The target is DNA-directed RNA polymerase subunit omega from Verrucomicrobiota.

Target sequence: MNSKLLEAALQRVANPELLVNIVSRRVRQLIQGHRPLVQPEPRMDYADIALQEIAEGKLSYELAPVEDEQETPAKVL

Starting nanobody binder, numbered sequentially along its chain: QVQLVESGGGLVQAGGSLRLSCAASGYTSSIDLMGWFRQAPGKEREGVAAMVSSSGYTLYADSVKGRFTISRDKGKNTVYLQMDSLKPEDTATYYCAAFRLTPYEIEPLQWGQGTQVTVSS

Modelled complex:
Amino acid sequence: MNSKLLEAALQRVANPELLVNIVSRRVRQLIQGHRPLVQPEPRMDYADIALQEIAEGKLSYELAPVEDEQETPAKVL
Amino acid sequence: QVQLVESGGGLVQAGGSLRLSCAASGYTSSIDLMGWFRQAPGKEREGVAAMVSSSGYTLYADSVKGRFTISRDKGKNTVYLQMDSLKPEDTATYYCAAFRLTPYEIEPLQWGQGTQVTVSS
């Protein structure tokens, strides 16, 4: 078990239940052939890759739940 | 197989303290992470505190930092949650949970049955 990656990911996602869900979702993507967002080391499993991606902040926007958002006509940025 | 037994819940006045215990047995060498979670009626379950088994690294939800402390005994199979400065909003059923890191996921191994903590004003 790669406890250093687990610790590093937990420093970014201090909610273990949320981390479980993020890793599960990301591992499914990697298995489906999505490109890793970090350089995998030869001994890294899919979960290790996902944990490193989380630790490096590569997946932070995918942590948020799906949200409904309204556009207003007056909002121009 | 892992078994978890929680204890230590109860009724306490605001500002008071409680200490929860979670004793793990069975294949405890498979546990990579142990944590405390809570669920109040009508709310989603949320993480409170957790500890990485190999290193003892700890983490806390922002809402409990400075008030709650997770610790463990020398055998590393019992974790504790010291809850100080308790508030009515800490009222919930508290669950201990254990997890294993596999090549494909962080696998939930077991959840405890829960212990009630009620903080009265």
């Amino acid at each position: 078990m790669n406890s250093k990656l687990l610790e590093a990911a937990l420093q970014r996602v201090a909610n273990p239940e949320l981390l479980v869900n993020i890793v599960s979702r990301r591992v499914r993507q990697l298995i489906q052939g999505h490109r890793p967002l970090v350089q995998p080391e030869p001994r890294m499993d899919y979960a290790d890759i996902a944990l490193q991606e989380i630790a490096e902040g590569k997946l932070s926007y995918e942590l948020a739940p799906v949200e409904d958002e309204q556009e207003t006509p007056a909002k121009v940025l | 197989q892992v078994q978890l037994v929680e204890s230590g819940g109860g009724l306490v006045q605001a500002g008071g303290s409680l200490r929860l215990s979670c004793a793990a047995s069975g294949y405890t060498s498979s546990i990579d992470l142990m944590g405390w979670f809570r669920q109040a009626p009508g709310k989603e379950r949320e993480g409170v505190a957790a500890m990485v088994s190999s290193s003892g690294y700890t983490l806390y939800a922002d809402s409990v930092k400075g008030r709650f402390t997770i610790s463990r005994d020398k055998g590393k199979n019992t974790v504790y949650l010291q809850m100080d400065s308790l508030k009515p909003e800490d009222t919930a059923t508290y669950y201990c949970a254990a997890f294993r890191l596999t090549p494909y996921e962080i696998e939930p191994l077991q959840w405890g049955q829960g212990t009630q903590v009620t903080v009265s004003s």

All structures and binding effects here are computed predictions that would need confirming by experiment.

Problem 1. Pick the word for the L101I mutant's predicted binding: stronger or weaker?

Solution. Much weaker. Binder L101, in CDR3, rests against target M1 and L51, whereas the mutant cannot be placed reliably. Isoleucine is similarly hydrophobic but branches nearer the backbone, which may spoil the fit. The starting design remains the baseline.

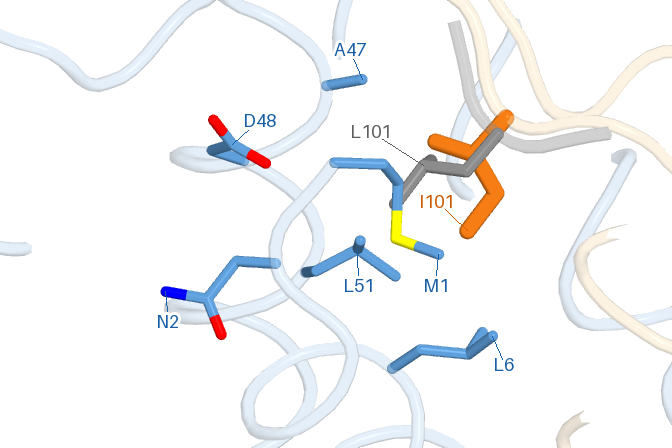
L101I near target M1 and L51, with the old side chain gray, the new one orange and target residues blue. Each close-up shows one of several predicted models, with close polar atoms joined by dashes; the description keeps to bonds found in a majority of the models.

Problem 2. Is L101F predicted to damage the interface?

Solution. Yes, binding likely suffers badly. No dependable pose remains to show whether the ring reaches target M1 and L51. Together with L101I, this suggests the site needs leucine's shape as well as its hydrophobicity. L101 stays.

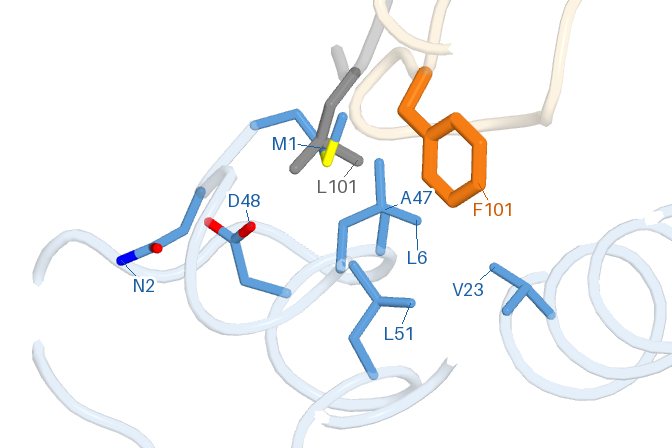
L101F beside target M1, L6 and L51.

Problem 3. What does L33G/S54D do to predicted binding?

Solution. It weakens binding greatly. In the baseline, CDR1 residue L33 grazes target L10 and P16, and CDR2 residue S54 hydrogen-bonds to target S3. The mutant's placement is uncertain. Glycine may loosen the loop, or aspartate's charge may be unwelcome, but the effects cannot be separated. Neither edit is kept.

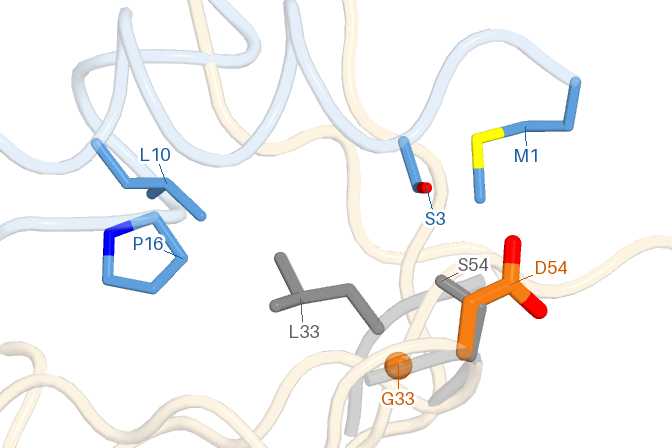
L33G/S54D laid onto the baseline pose, with target S3, L10 and P16.

Problem 4. Is the binder predicted to bind better with T102S/Y104Q?

Solution. No, far worse. In the baseline's CDR3, T102 only brushes target A47, while Y104 lies against target V27, I31 and Y46. The mutant has no convincing pose and is dropped. Losing the ring over that hydrophobic patch is a plausible cause, though neither edit is tested alone.

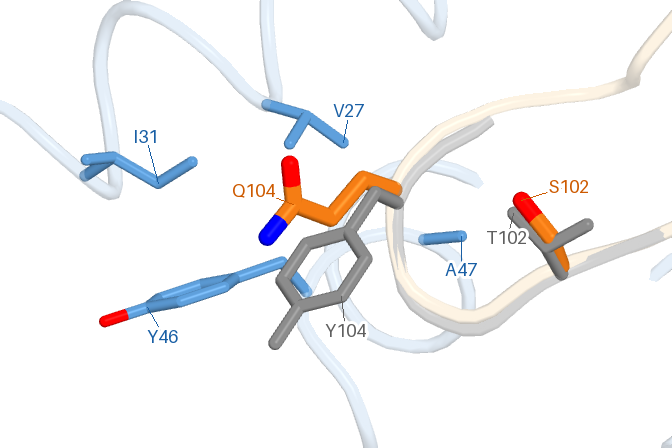
T102S/Y104Q laid onto the baseline pose, with target V27, I31, Y46 and A47.

Problem 5. What is the expected affinity change for Y57Q?

Solution. A decrease. Binder Y57, in CDR2, lies along target E7 and Q11, and with glutamine the pose becomes uncertain. A flexible amide probably cannot replace the ring's broad surface against this helix. Y57 stays.

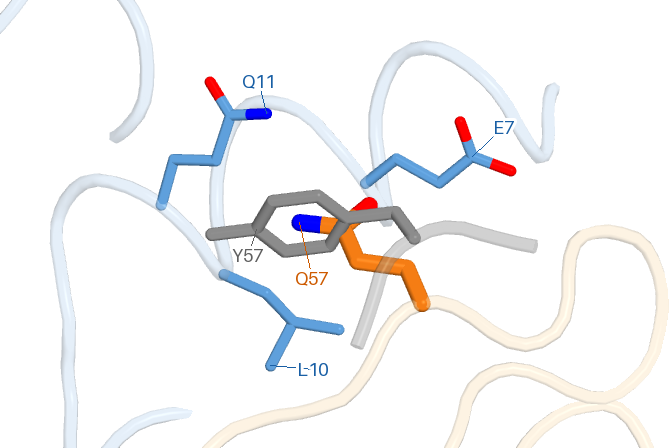
Y57Q beside target E7, L10 and Q11.

Problem 6. Is the F99Y mutant's predicted binding stronger or weaker?

Solution. Stronger. Either ring at this CDR3 position touches target V20. Tyrosine preserves that packing and adds a hydroxyl, but the unchanged contact does not explain the gain. F99Y joins the baseline.

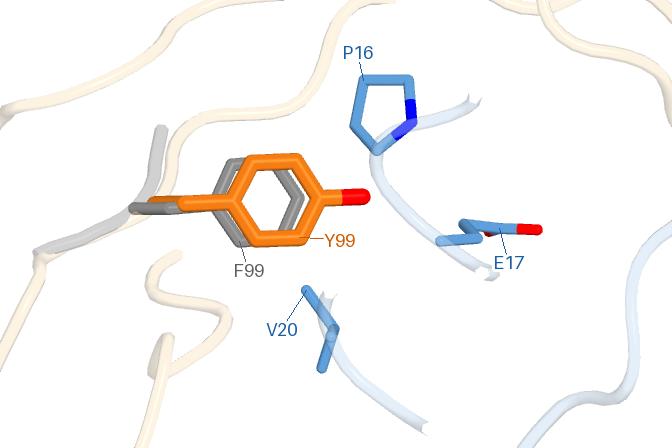
F99Y beside target P16, E17 and V20.

Problem 7. Is L59I/E107R expected to harm the interface?

Solution. No, it likely benefits binding. In CDR2, L59 meets target L10 and A14, and I59 also reaches P16. Binder position 107, in CDR3, makes no lasting contact before or after its charge reversal. A better hydrophobic fit or the altered charge could contribute, so neither edit earns sole credit. Both are carried forward.

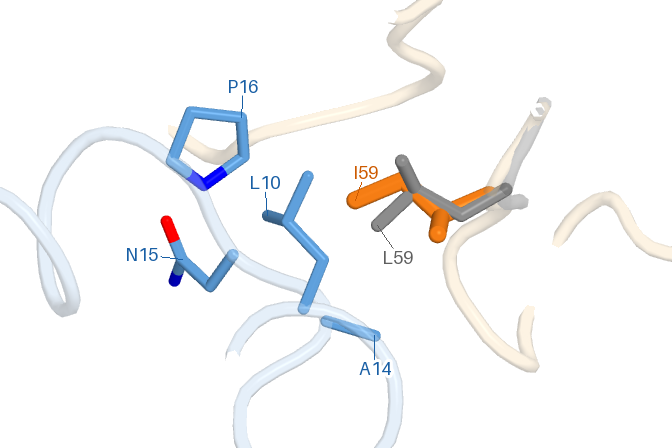
L59I beside target L10, A14 and P16.

Problem 8. What does A50R do to modelled binding?

Solution. It weakens binding sharply. The small A50, in CDR2, sits against target P16. Arginine forms a salt bridge with target E17, but in a different pose, suggesting that it is too large for the original arrangement. A50 stays.

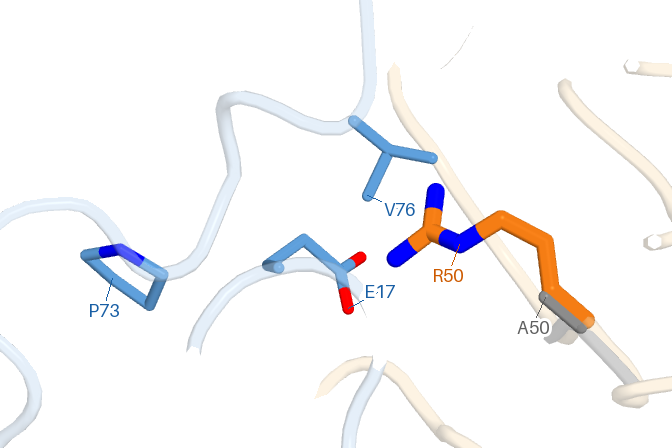
A50R with the old binder laid onto the new pose, showing target E17, P73 and V76.

Problem 9. Does S55T make for better predicted binding?

Solution. No, about the same. Both hydroxyl side chains hydrogen-bond from CDR2 to target E7. Binder V52 loses its contact with E7, apparently at little cost. The baseline keeps serine.

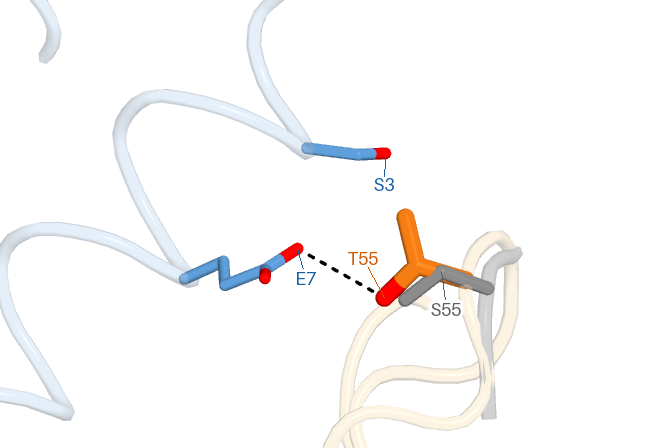
S55T beside target S3 and E7.

Problem 10. What affinity change is expected for Y99D?

Solution. A large decrease. Binder Y99 covers target V20, while the mutant has no trustworthy placement. Aspartate removes the ring that phenylalanine and tyrosine share, and its charge probably suits neither V20 nor the nearby target E17. Y99 stays.

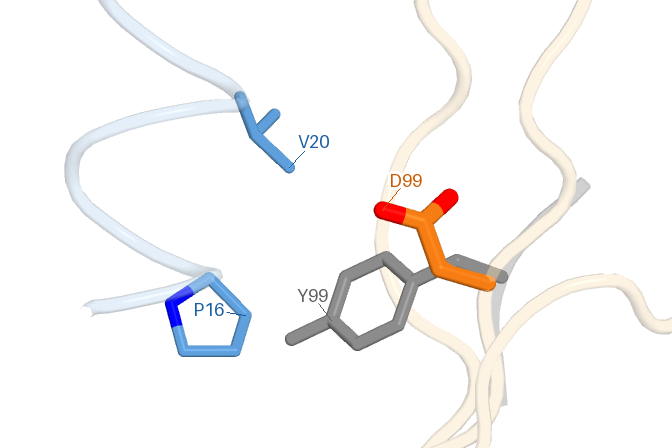
Y99D laid onto the baseline pose, with target P16 and V20.

Problem 11. Which describes the I59F mutant's computed binding: stronger or weaker?

Solution. Weaker. Phenylalanine retains isoleucine's contacts with target L10 and A14 but loses P16. The rigid ring may fit this surface less well than a compact aliphatic group. I59 stays.

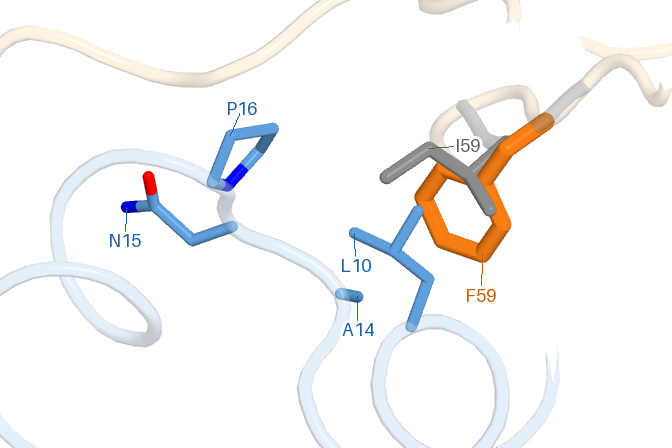
I59F beside target L10, A14 and P16.

Problem 12. Does I106L damage the modelled interface?

Solution. No, it likely helps binding. This CDR3 residue keeps target L19 and V20 and trades V23 for L6. Elsewhere, binder L33 settles against target L10, binder Y57 gains a hydrogen bond to target Q11, and target P16 gains contact with binder Y99 while losing I59. The shifted branch seems to let the wider interface seat better. I106L enters the baseline.

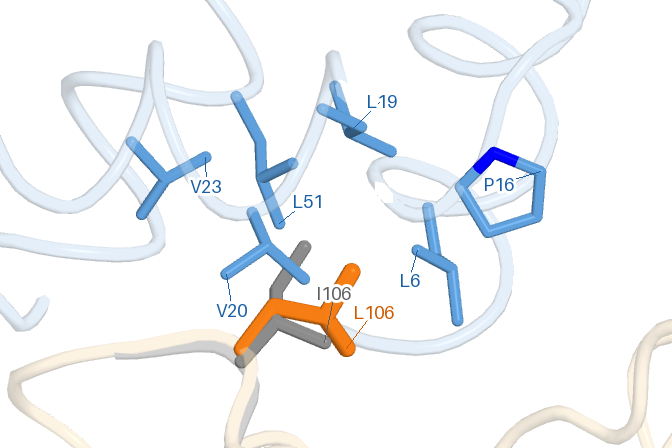
I106L among target L6, L19, V20 and V23.

Problem 13. What is P103R predicted to do to binding?

Solution. Nothing notable; binding holds steady. Either residue at this CDR3 position touches target D45 and makes backbone-to-backbone hydrogen bonds with target Y46 and A47. That reliance on the main chain may explain the tolerance. The baseline keeps proline.

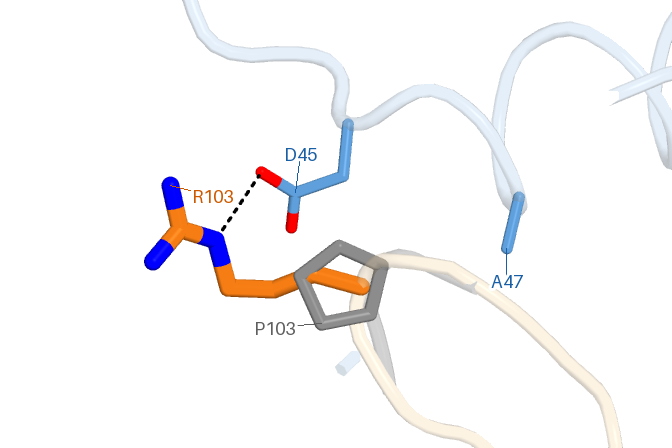
P103R beside target D45 and A47.

Problem 14. Is the binder expected to bind better with I59Y?

Solution. No, far worse. Both side chains touch target L10 and A14, so the contacts alone do not account for the loss. Taken with I59F, it suggests that aromatic bulk is unwelcome here. Isoleucine stays.

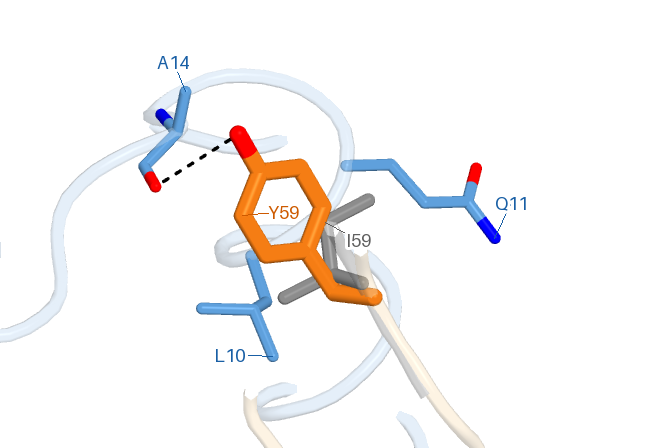
I59Y beside target L10, Q11 and A14.

Problem 15. What is the expected affinity change for Y57H/L106M?

Solution. A large decrease. Binder H57 still touches target E7 and hydrogen-bonds to Q11, but no longer lies against Q11. Binder M106 keeps target L19 and V20 while exchanging L6 for P16, and binder P108 loses target V20. The smaller ring, the more flexible methionine or both may loosen the fit. Neither edit is kept.

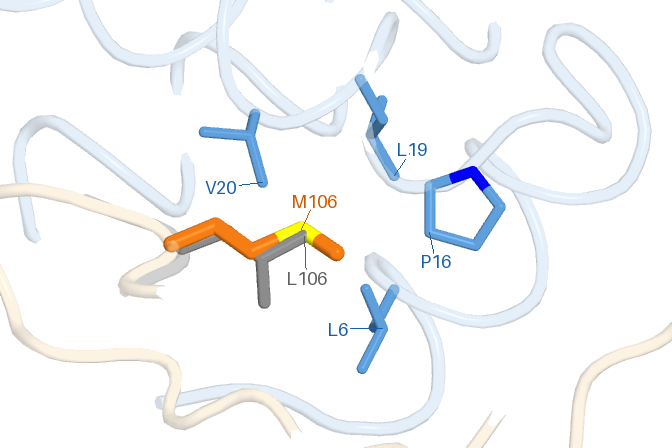
L106M among target L6, P16, L19 and V20.

Problem 16. Pick the word for the predicted binding of L33F/S55R: stronger or weaker?

Solution. Much weaker. Binder F33 keeps target P16 but trades L10 for L6. Binder R55 replaces the hydrogen bond to target E7 with a salt bridge, yet approaches the likewise positive target K4. Binder Y99, P108 and W111 also lose target P16, V20 and E17, respectively. Crowding and repulsion are both possible causes, and the pair is dropped.

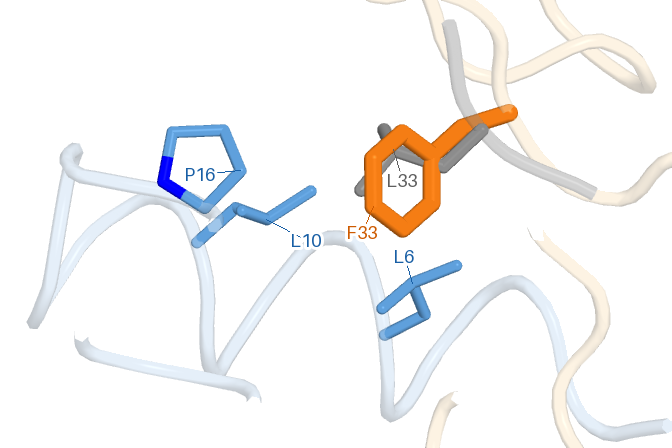
L33F beside target L6, L10 and P16.

Problem 17. Is P108R predicted to damage the interface?

Solution. No, binding likely improves. In CDR3, P108 touches target V20, whereas arginine lies against target E17 and forms a salt bridge with it. This pairing appears to outweigh the loss of binder S54's hydrogen bond to target S3 and binder Y104's contact with target V27. P108R is kept.

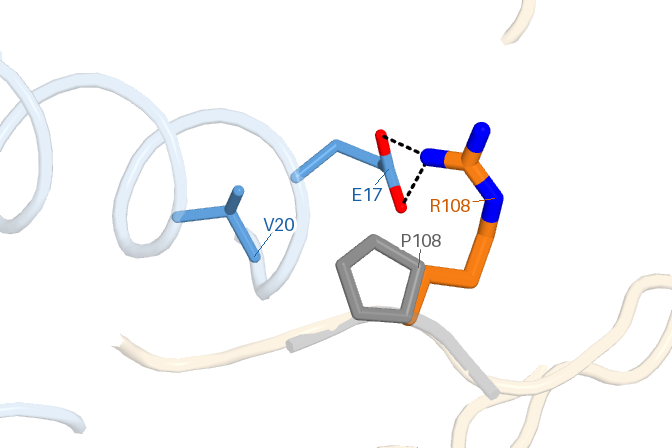
P108R beside target E17 and V20.

The best design carries L59I/F99Y/I106L/E107R/P108R. It has a confidently modelled interface and is predicted to bind far better than the start.

Final sequence: QVQLVESGGGLVQAGGSLRLSCAASGYTSSIDLMGWFRQAPGKEREGVAAMVSSSGYTIYADSVKGRFTISRDKGKNTVYLQMDSLKPEDTATYYCAAYRLTPYELRRLQWGQGTQVTVSS

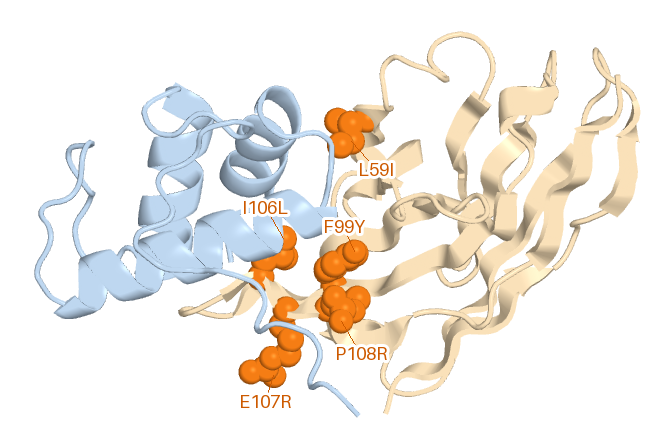
The final complex, with the target pale blue, the binder pale orange and side chains that differ from the start as orange spheres.

The predictions favor a binder that covers this target's hydrophobic surfaces with closely fitting aliphatic side chains: L101 against target M1 and L51, L106 against target L19 and V20, I59 against target L10 and A14, and L33 against target L10 and P16. Binder tyrosines extend the interface. Y57 lies along target E7 and Q11, Y104 meets target Y46, and Y99 spans target P16, E17 and V20, hydrogen-bonding to E17 in the final model.

For polar contacts, the predictions favor arginine at binder position 108 to pair with target E17. They accept serine or threonine at 55 facing target E7, and proline or arginine at 103, where the backbone supplies the hydrogen bonds.

In the binder, they disfavor isoleucine or phenylalanine at 101, aromatic rings at 59, glutamine at 57, aspartate at 99 and arginine at 50. A new salt bridge appears to help only when the surrounding fit largely survives.